# Designing a nanobody against a clostridial DUF488 family protein

Target, a DUF488 family protein from Clostridia: MGDESTGYGCRAGEWMQGTGRERTHRLYVMSAYETSAADFFEKLKEYNADLVLDIRRKNESQLCGFTKKLDLEYFVNKIVHAQYIHDLNFAPTQVLLDQYVKHWIGWEQYKEGYEALMEERNIVPYFMSRYGAYPSVCILGTDTKKRKSHSQILYSLLRMELNEN

Starting nanobody, numbered sequentially along its chain: QVQLQESGGGLVQPGGSLRLSCAASGDFFSSLNVGWYRQAPGHQRELVAVKLPSGREYYTESVKGRFTISRDNARKMVYLQMNSLKPEDTAVYYCNAFNVSSSEYVLTLTFYWGQGTQVTVSS

Predicted complex (target, then binder):
């Protein structure tokens, strides 16, 4: 069974009910920053997202606008027909994040700290066990043109650990 | 295409052992992630163990120290040694392989599944 697109609209549990021999799943990275709501949700539709996995440390402030947790969950459910989950297990600690955003440490030190934290949290099998069943997962982070975020590091960890070339 | 066929399931008493085998066919086996999942009636399929091409292994917490995944790339085999079996290990066990490819911030995971083999742990 090649790339399965028949009757797309699959949810987390649906692939487990079939006898599928081959399934293609995709993982995307998106940012809550530097986007309009229109561009954001049209991108999610383009990805055929089943899950938006929000890995932000903080997402409840009114300053988040349409990406404020409760509003975003509603919009993802109603516009994209996908699930929304906020999972702090992928987020940096507040201390580590503060050190980086206040420029007390650089990207490489932040990356090393985040990687150590993800190793401590056994993040690869955690991700595979809880979210590996979703055919399309969009990881939501905080990248901007000027500042990389932990979503890039998480993507690289998953890529490296699952595809050791 | 990769095809997988499990064997070695059966009925055992609590505390017993079983060794599951999985024969793979197809190209690029040595570059695939290999693993075992299980599904008990009324539950979702869950990860049991995965072994990366690098040799790095991951186990779900409930089987750590009791189960060991291994592979033989020359024979295209995947194994699951299951020791100290408990009634809660009763499930259909599925051999799994997958590859990952990437482009920018898109990972594509292609999963291949076997048909499953029943393991029943009952006194």

All structures and binding effects here come from computation, not measurement.

## CDR3 and CDR2 contacts

Problem: I can only afford variants that improve binding. With the starting nanobody as the baseline, does Ser54Tyr + Glu104Trp + Tyr105Trp + Leu109Lys qualify?

Solution: It doesn't; predicted binding falls sharply, and no reliable complex emerges. The binder's Leu109 pairs its backbone with target His25 and rests against target Met128. Lysine probably brings an unwelcome charge to this nonpolar contact, though the three new aromatic side chains may also matter.

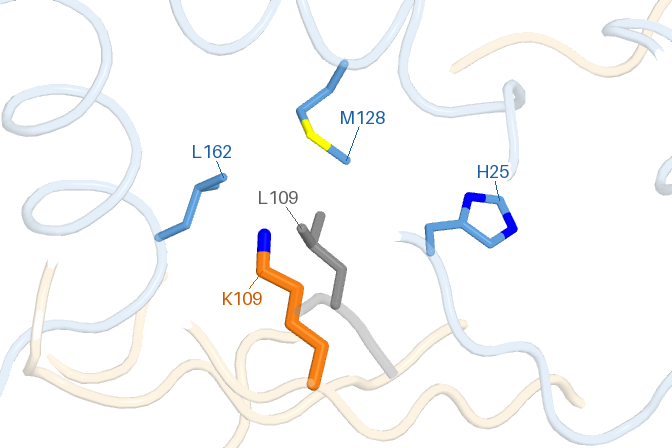
Leu109Lys, overlaid on the baseline's pose beside target His25, Met128 and Leu162, with the old side chain gray, the new one orange and target residues blue. Here and below, any dashes link polar atoms that lie close in one sampled model; a bond that most other predictions lack is treated as absent in the text.

Problem: Is the Leu52Arg + Leu107Phe + Phe111Leu variant a weaker or stronger partner for the target?

Solution: Much weaker, by prediction, with no dependable placement. In the baseline, Leu107 nestles among target Leu27, Tyr155, Leu158 and Arg159, while Phe111 covers target His25 and Met128. A rigid ring may crowd the first site, and leucine may underfill the second.

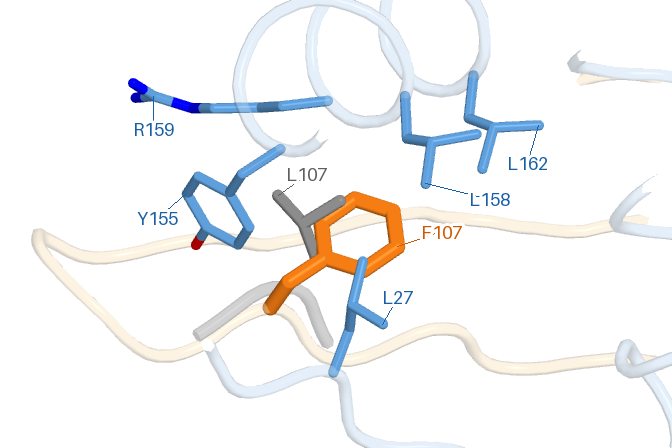
Leu107Phe among target Leu27, Tyr155, Leu158 and Arg159.

Problem: With Tyr58Trp + Ser102Arg + Leu107Tyr + Leu109Phe, would the binder hold the target more firmly?

Solution: No, the modelled hold is far looser and its geometry uncertain. Both leucines become bulkier rings, and arginine replaces a serine lying against target Arg159. Crowding and charge repulsion are both plausible, but this variant cannot separate them.

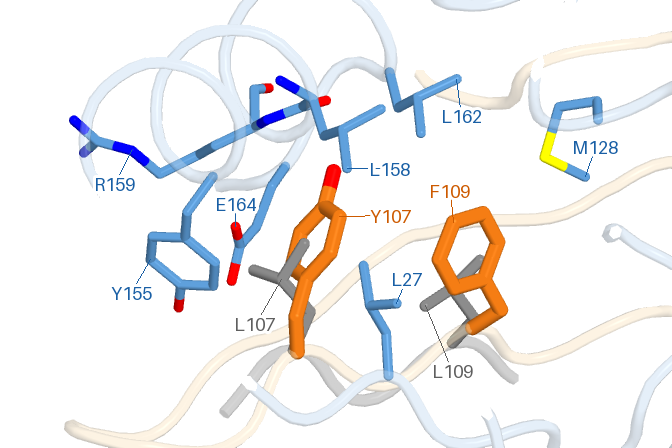
Leu107Tyr + Leu109Phe near target Leu27, Met128, Tyr155 and Leu162.

Problem: My budget covers only gains in binding. Does Arg56Tyr + Tyr105Phe make the cut?

Solution: It doesn't; computed binding goes down. The binder's Phe105 keeps tyrosine's contact with target Tyr155 and also meets target Gln152. However, binder Arg56 forms a salt bridge with target Glu161, which its neutral replacement only grazes. Losing that charge pair is the likelier cause.

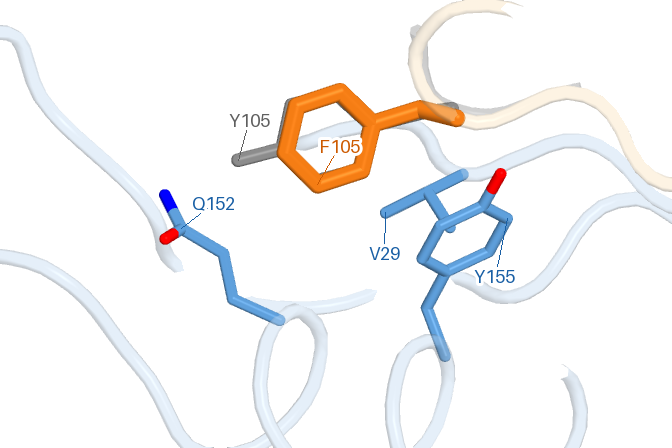
Tyr105Phe beside target Val29, Gln152 and Tyr155.

Problem: Does Ser103Trp + Leu107Tyr + Leu109Phe make a weaker or stronger partner?

Solution: A far weaker one is predicted, without a credible bound arrangement. The binder's Ser103 only brushes target Tyr155, so it has little contact to lose. The same two leucine replacements now fare badly without Ser102Arg, casting suspicion on one or both, although tryptophan adds bulk of its own.

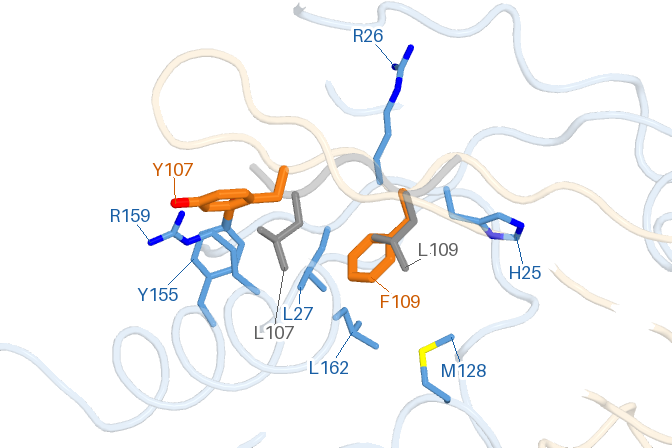
Leu107Tyr + Leu109Phe with target His25, Leu27, Met128 and Tyr155.

Problem: If the binder carried Pro53Ile + Arg56Ala + Ser102Phe + Leu109Tyr, would it grip more tightly?

Solution: No, the expected grip is much weaker, and the new contacts are unresolved. Alanine cannot keep the salt bridge to target Glu161, and tyrosine at binder position 109 may bury a hydroxyl near target Met128 without a hydrogen-bond partner.

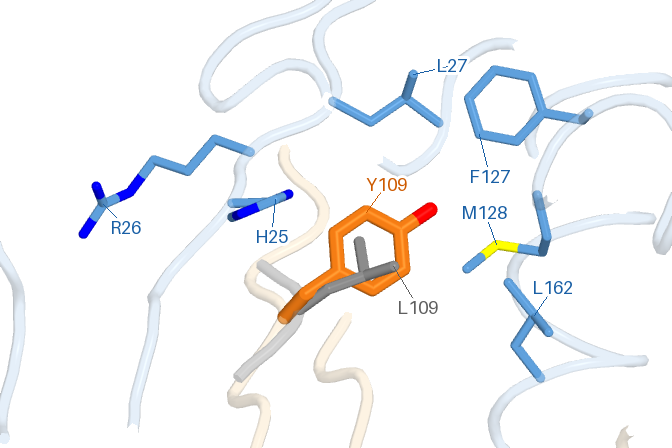
Leu109Tyr, overlaid on the baseline's pose near target His25, Phe127, Met128 and Leu162.

## Around target Met128 and Leu162

Problem: I can fund only improved binders. Does Ser54Asp + Arg56Leu + Leu109Thr qualify?

Solution: It doesn't; predicted binding drops steeply, leaving no trustworthy complex. The binder again gives up Arg56, while the shorter, more polar threonine probably covers target Met128 poorly. Its Asp54 could also repel target Glu164.

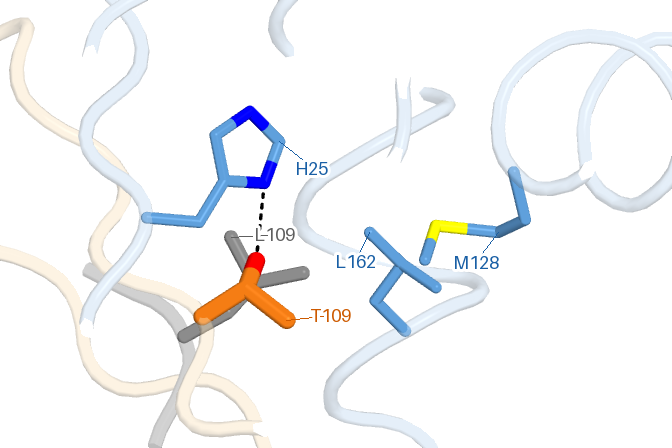
Leu109Thr beside target His25, Met128 and Leu162.

Problem: Is Leu52Ile + Phe98Asp a weaker or stronger partner than the baseline?

Solution: Far weaker, it appears from the prediction, which cannot settle the binder's position. Baseline Phe98 lies against target Met128 and Leu162, whereas baseline Leu52 makes only glancing contact. Replacing a hydrophobic ring with a small acid is the more likely problem, since charges are costly to remove from water.

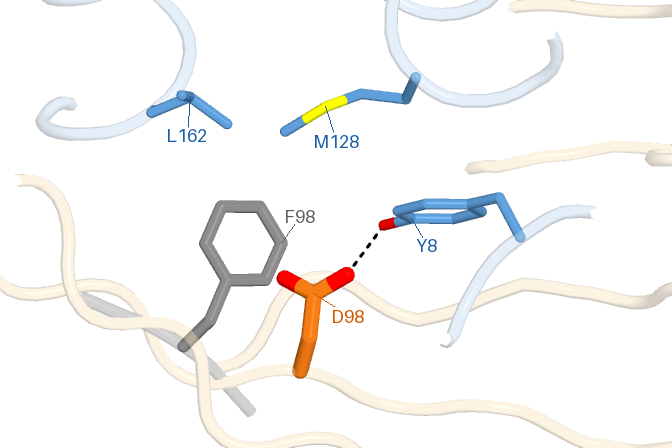
Phe98Asp near target Met128 and Leu162.

Problem: Would Leu109Phe + Thr110Ser give the binder a firmer hold?

Solution: Yes, a much firmer one is predicted, and this variant becomes the baseline. The binder's Phe109 preserves the backbone bond to target His25 and the contact with target Met128, and now also presses against target His25 and Leu162. Binder Ser110 gives up threonine's contact with target Glu22, and binder Val100 loses target Asn163. Fuller packing by the ring probably explains the gain, though neither mutation is tested alone. The result also shifts suspicion toward Leu107Tyr in the earlier variants carrying Leu109Phe.

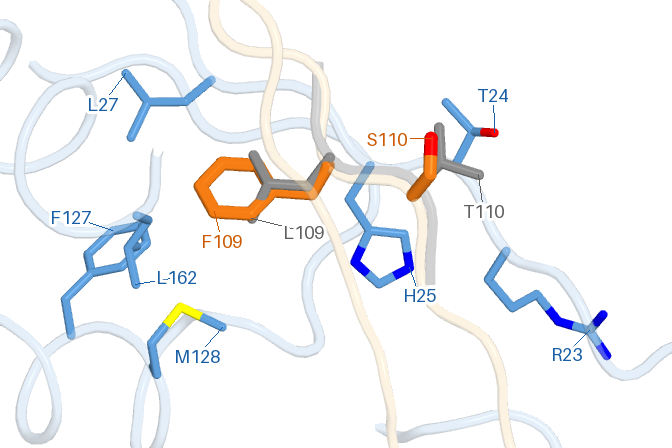
Leu109Phe + Thr110Ser with target Arg23, Thr24, His25, Met128 and Leu162.

## The flanks of the interface

Problem: Only better binding justifies the expense. Does Tyr58Leu + Glu104Pro + Tyr105Asn qualify?

Solution: It qualifies; computed binding goes up, and all three mutations join the baseline. At binder position 105, tyrosine lies against target Val29, Gln152 and Tyr155. Asparagine leaves Tyr155 but pairs its backbone with Val29 and hydrogen-bonds to Gln152. Binder Pro104 replaces a glutamate with no lasting contact and may stiffen the loop. These changes perhaps outweigh the losses at binder position 58, where leucine keeps target Val124 but gives up target Pro125 and Glu161.

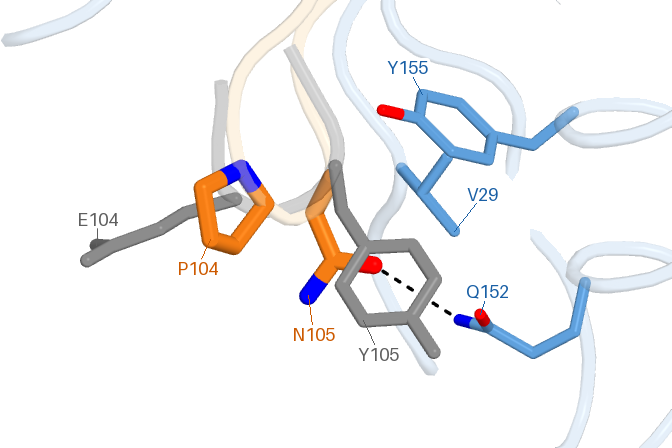
Glu104Pro + Tyr105Asn beside target Val29, Gln152 and Tyr155.

Problem: Is the Pro53Ala + Ser54Phe + Tyr59Pro variant a weaker or stronger partner?

Solution: Much weaker, as modelled. The binder's Phe54 gains contact with target Glu164 and Asn165, but its Ala53 loses Glu164, and its Pro59 loses tyrosine's backbone bond to target Asn122. Proline lacks a backbone NH and may distort this strand. A salt bridge from binder Arg56 to target Glu119 also disappears.

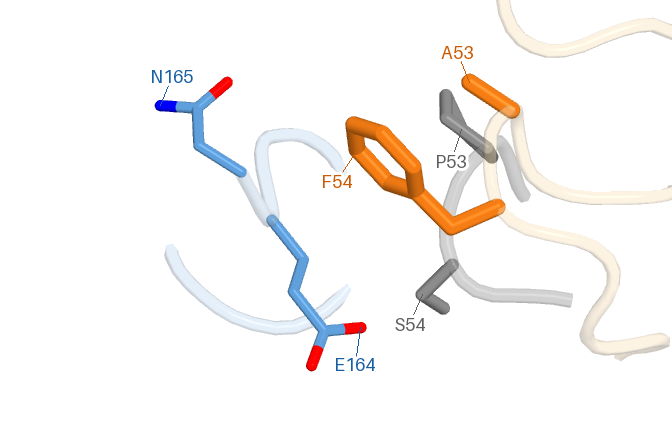
Pro53Ala + Ser54Phe next to target Glu164 and Asn165.

## CDR3 side chains and the neighboring loops

Problem: With Ser102Ala + Phe111Ser, would the binder hold on more firmly?

Solution: No, less firmly, by prediction. Binder Ala102 still meets target Arg159. The baseline's Phe111, however, touches target Trp15, Glu22, His25 and Met128, whereas serine offers only a backbone bond to target Arg23. The missing ring is the probable cost, even though binder Leu47 and Val50 pick up contact with target Met128.

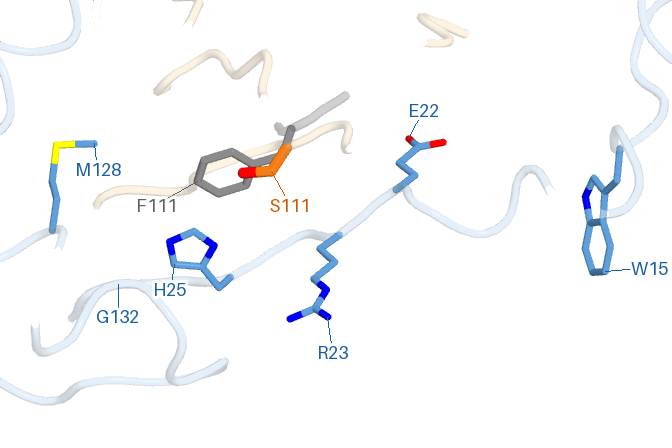
Phe111Ser among target Trp15, Glu22, Arg23, His25 and Met128.

Problem: I am paying only for improved binding. Does Asn33Trp + Pro53Tyr + Val100Ser earn a place?

Solution: It doesn't; expected binding plunges, and the complex is poorly defined. Binder Asn33 hydrogen-bonds to the backbone of target Leu162, and binder Val100 rests on target Leu162 and Asn163. Tryptophan may disrupt the bond, while serine offers less nonpolar surface.

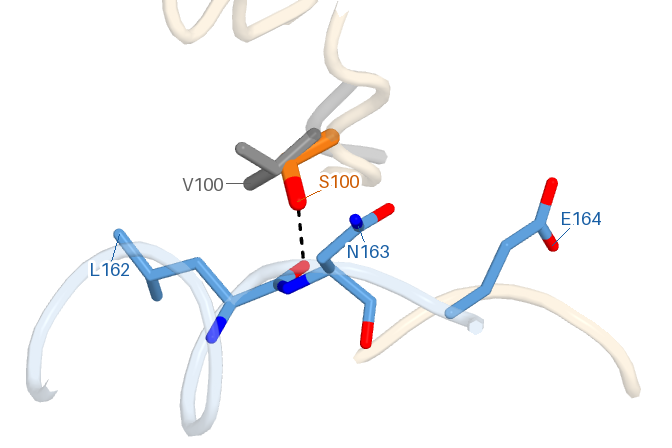
Val100Ser beside target Leu162, Asn163 and Glu164.

Problem: Does Ser54Arg + Leu107Asp yield a weaker or stronger partner?

Solution: A much weaker one is computed, with no convincing fit. Arginine might suit the nearby target Glu164, but aspartate puts a charge where leucine sits against target Leu27 and Leu158. The neighboring target Arg159 apparently cannot compensate.

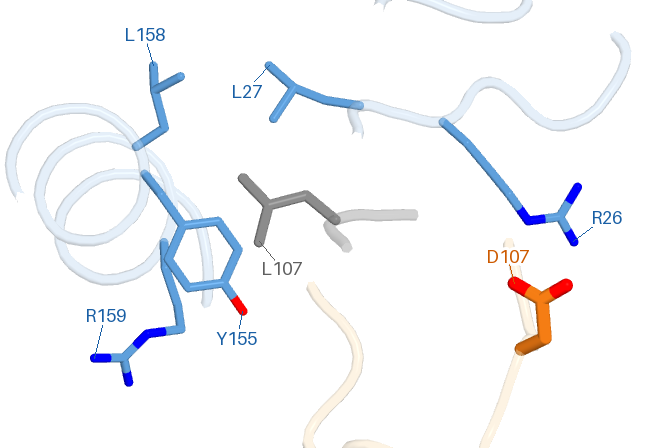
Leu107Asp, overlaid on the baseline's pose among target Leu27, Tyr155, Leu158 and Arg159.

Problem: Would a binder with Asn33Tyr + Pro53Ala + Arg56Leu + Ser103Asp cling more tightly?

Solution: No, its predicted hold is far weaker and its placement unreliable. The binder loses the side chains that bond to the backbone of target Leu162, rest on target Glu164, and pair with target Glu119 and Glu161. Any of these losses could contribute.

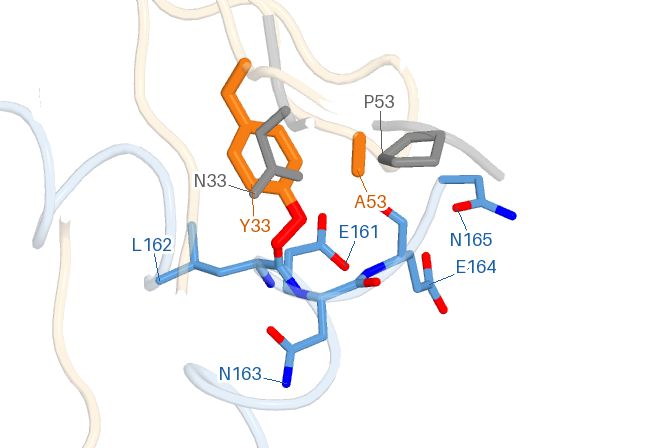
Asn33Tyr + Pro53Ala near target Glu161, Leu162 and Glu164.

Problem: My funds stretch only to tighter binders. Does Pro53Lys + Leu107Tyr + Phe111Ile + Tyr112Gln qualify?

Solution: It doesn't; modelled binding falls a long way, and no clear complex results. Tyrosine again may fit poorly at binder position 107. The binder also loses the rings of Phe111 and Tyr112, the latter lying against target Arg21, so no single mutation can be blamed.

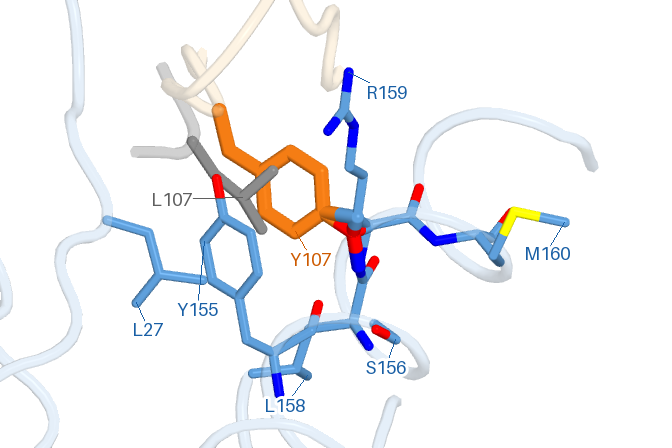
Leu107Tyr among target Leu27, Tyr155, Leu158 and Arg159.

Problem: Is Phe98Gln + Ser101Leu + Phe109Ser a weaker or stronger partner?

Solution: Far weaker, the prediction suggests, with no well-defined binding position. Both binder phenylalanines cover target Met128 and Leu162, and polar replacements probably leave that hydrophobic patch poorly matched. The new leucine replaces a serine that hardly reaches target Asn163.

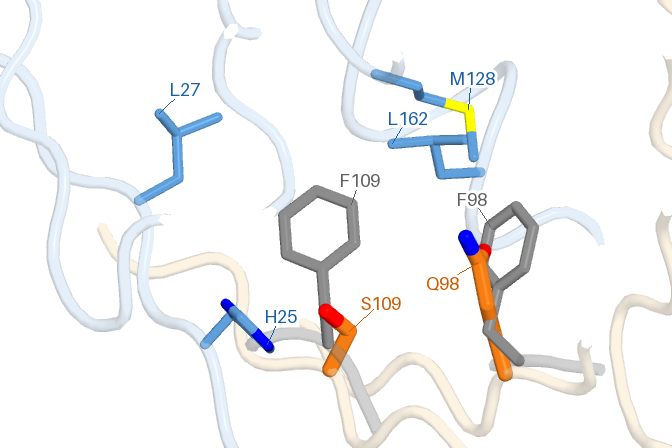
Phe98Gln + Phe109Ser with target His25, Leu27, Met128 and Leu162.

Problem: Given Ser101Glu + Pro104Ile + Val106Glu + Leu107Met, would the binder hold the target more firmly?

Solution: Yes, a firmer hold is predicted, and this variant becomes the baseline. Binder Glu106 keeps valine's contact with target Tyr28 and adds a salt bridge to target Arg26 and a backbone bond to target Tyr155. Binder Met107, flexible and nonpolar, retains all of leucine's contacts, while positions 101 and 104 remain marginal. Elsewhere, binder Ser102 gains a hydrogen bond to target Arg159, but binder Asn105 loses target Val29 and binder Arg56 loses target Glu119. The new charge pair is a plausible source of the gain, though no variant isolates it.

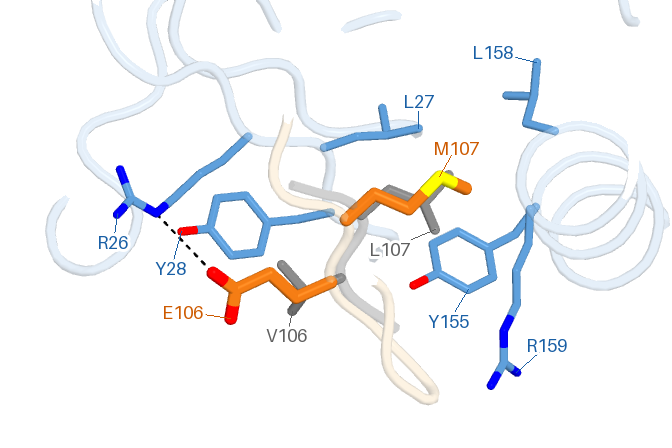
Val106Glu + Leu107Met beside target Arg26, Leu27, Tyr28 and Tyr155.

## The whole interface

The best design by prediction carries Tyr58Leu + Ser101Glu + Glu104Ile + Tyr105Asn + Val106Glu + Leu107Met + Leu109Phe + Thr110Ser and is expected to bind far better than the starting nanobody.

Its sequence: QVQLQESGGGLVQPGGSLRLSCAASGDFFSSLNVGWYRQAPGHQRELVAVKLPSGRELYTESVKGRFTISRDNARKMVYLQMNSLKPEDTAVYYCNAFNVESSINEMTFSFYWGQGTQVTVSS

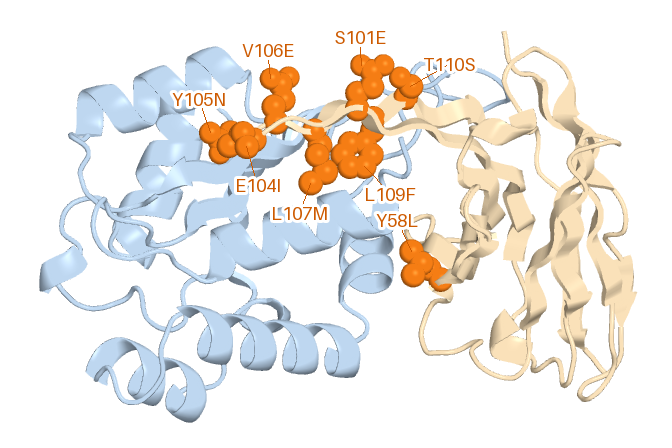
The final complex, with the target pale blue, the binder pale orange and side chains that differ from the start as orange spheres.

The predictions favor a binder whose CDR3 pairs its backbone with target His25 and Leu27 and covers the hydrophobic surface around target Met128 and Leu162. Phenylalanine suits binder positions 98, 109 and 111, while position 107 appears to need a nonpolar, non-aromatic side chain such as leucine or methionine.

Around this core, they favor complementary polar groups: binder Arg56 opposite target Glu161, binder Glu106 opposite target Arg26, and binder Asn33 bonding to the backbone of target Leu162. Binder positions 104 and 105 accept quite different side chains.

Because the mutations come in groups, the warnings are inferences. The predictions argue against rings or an acid at binder position 107, polar or charged groups at 98 and 109, smaller side chains at 111, bulky rings at 33, proline at 59, and giving up the positive charge at 56.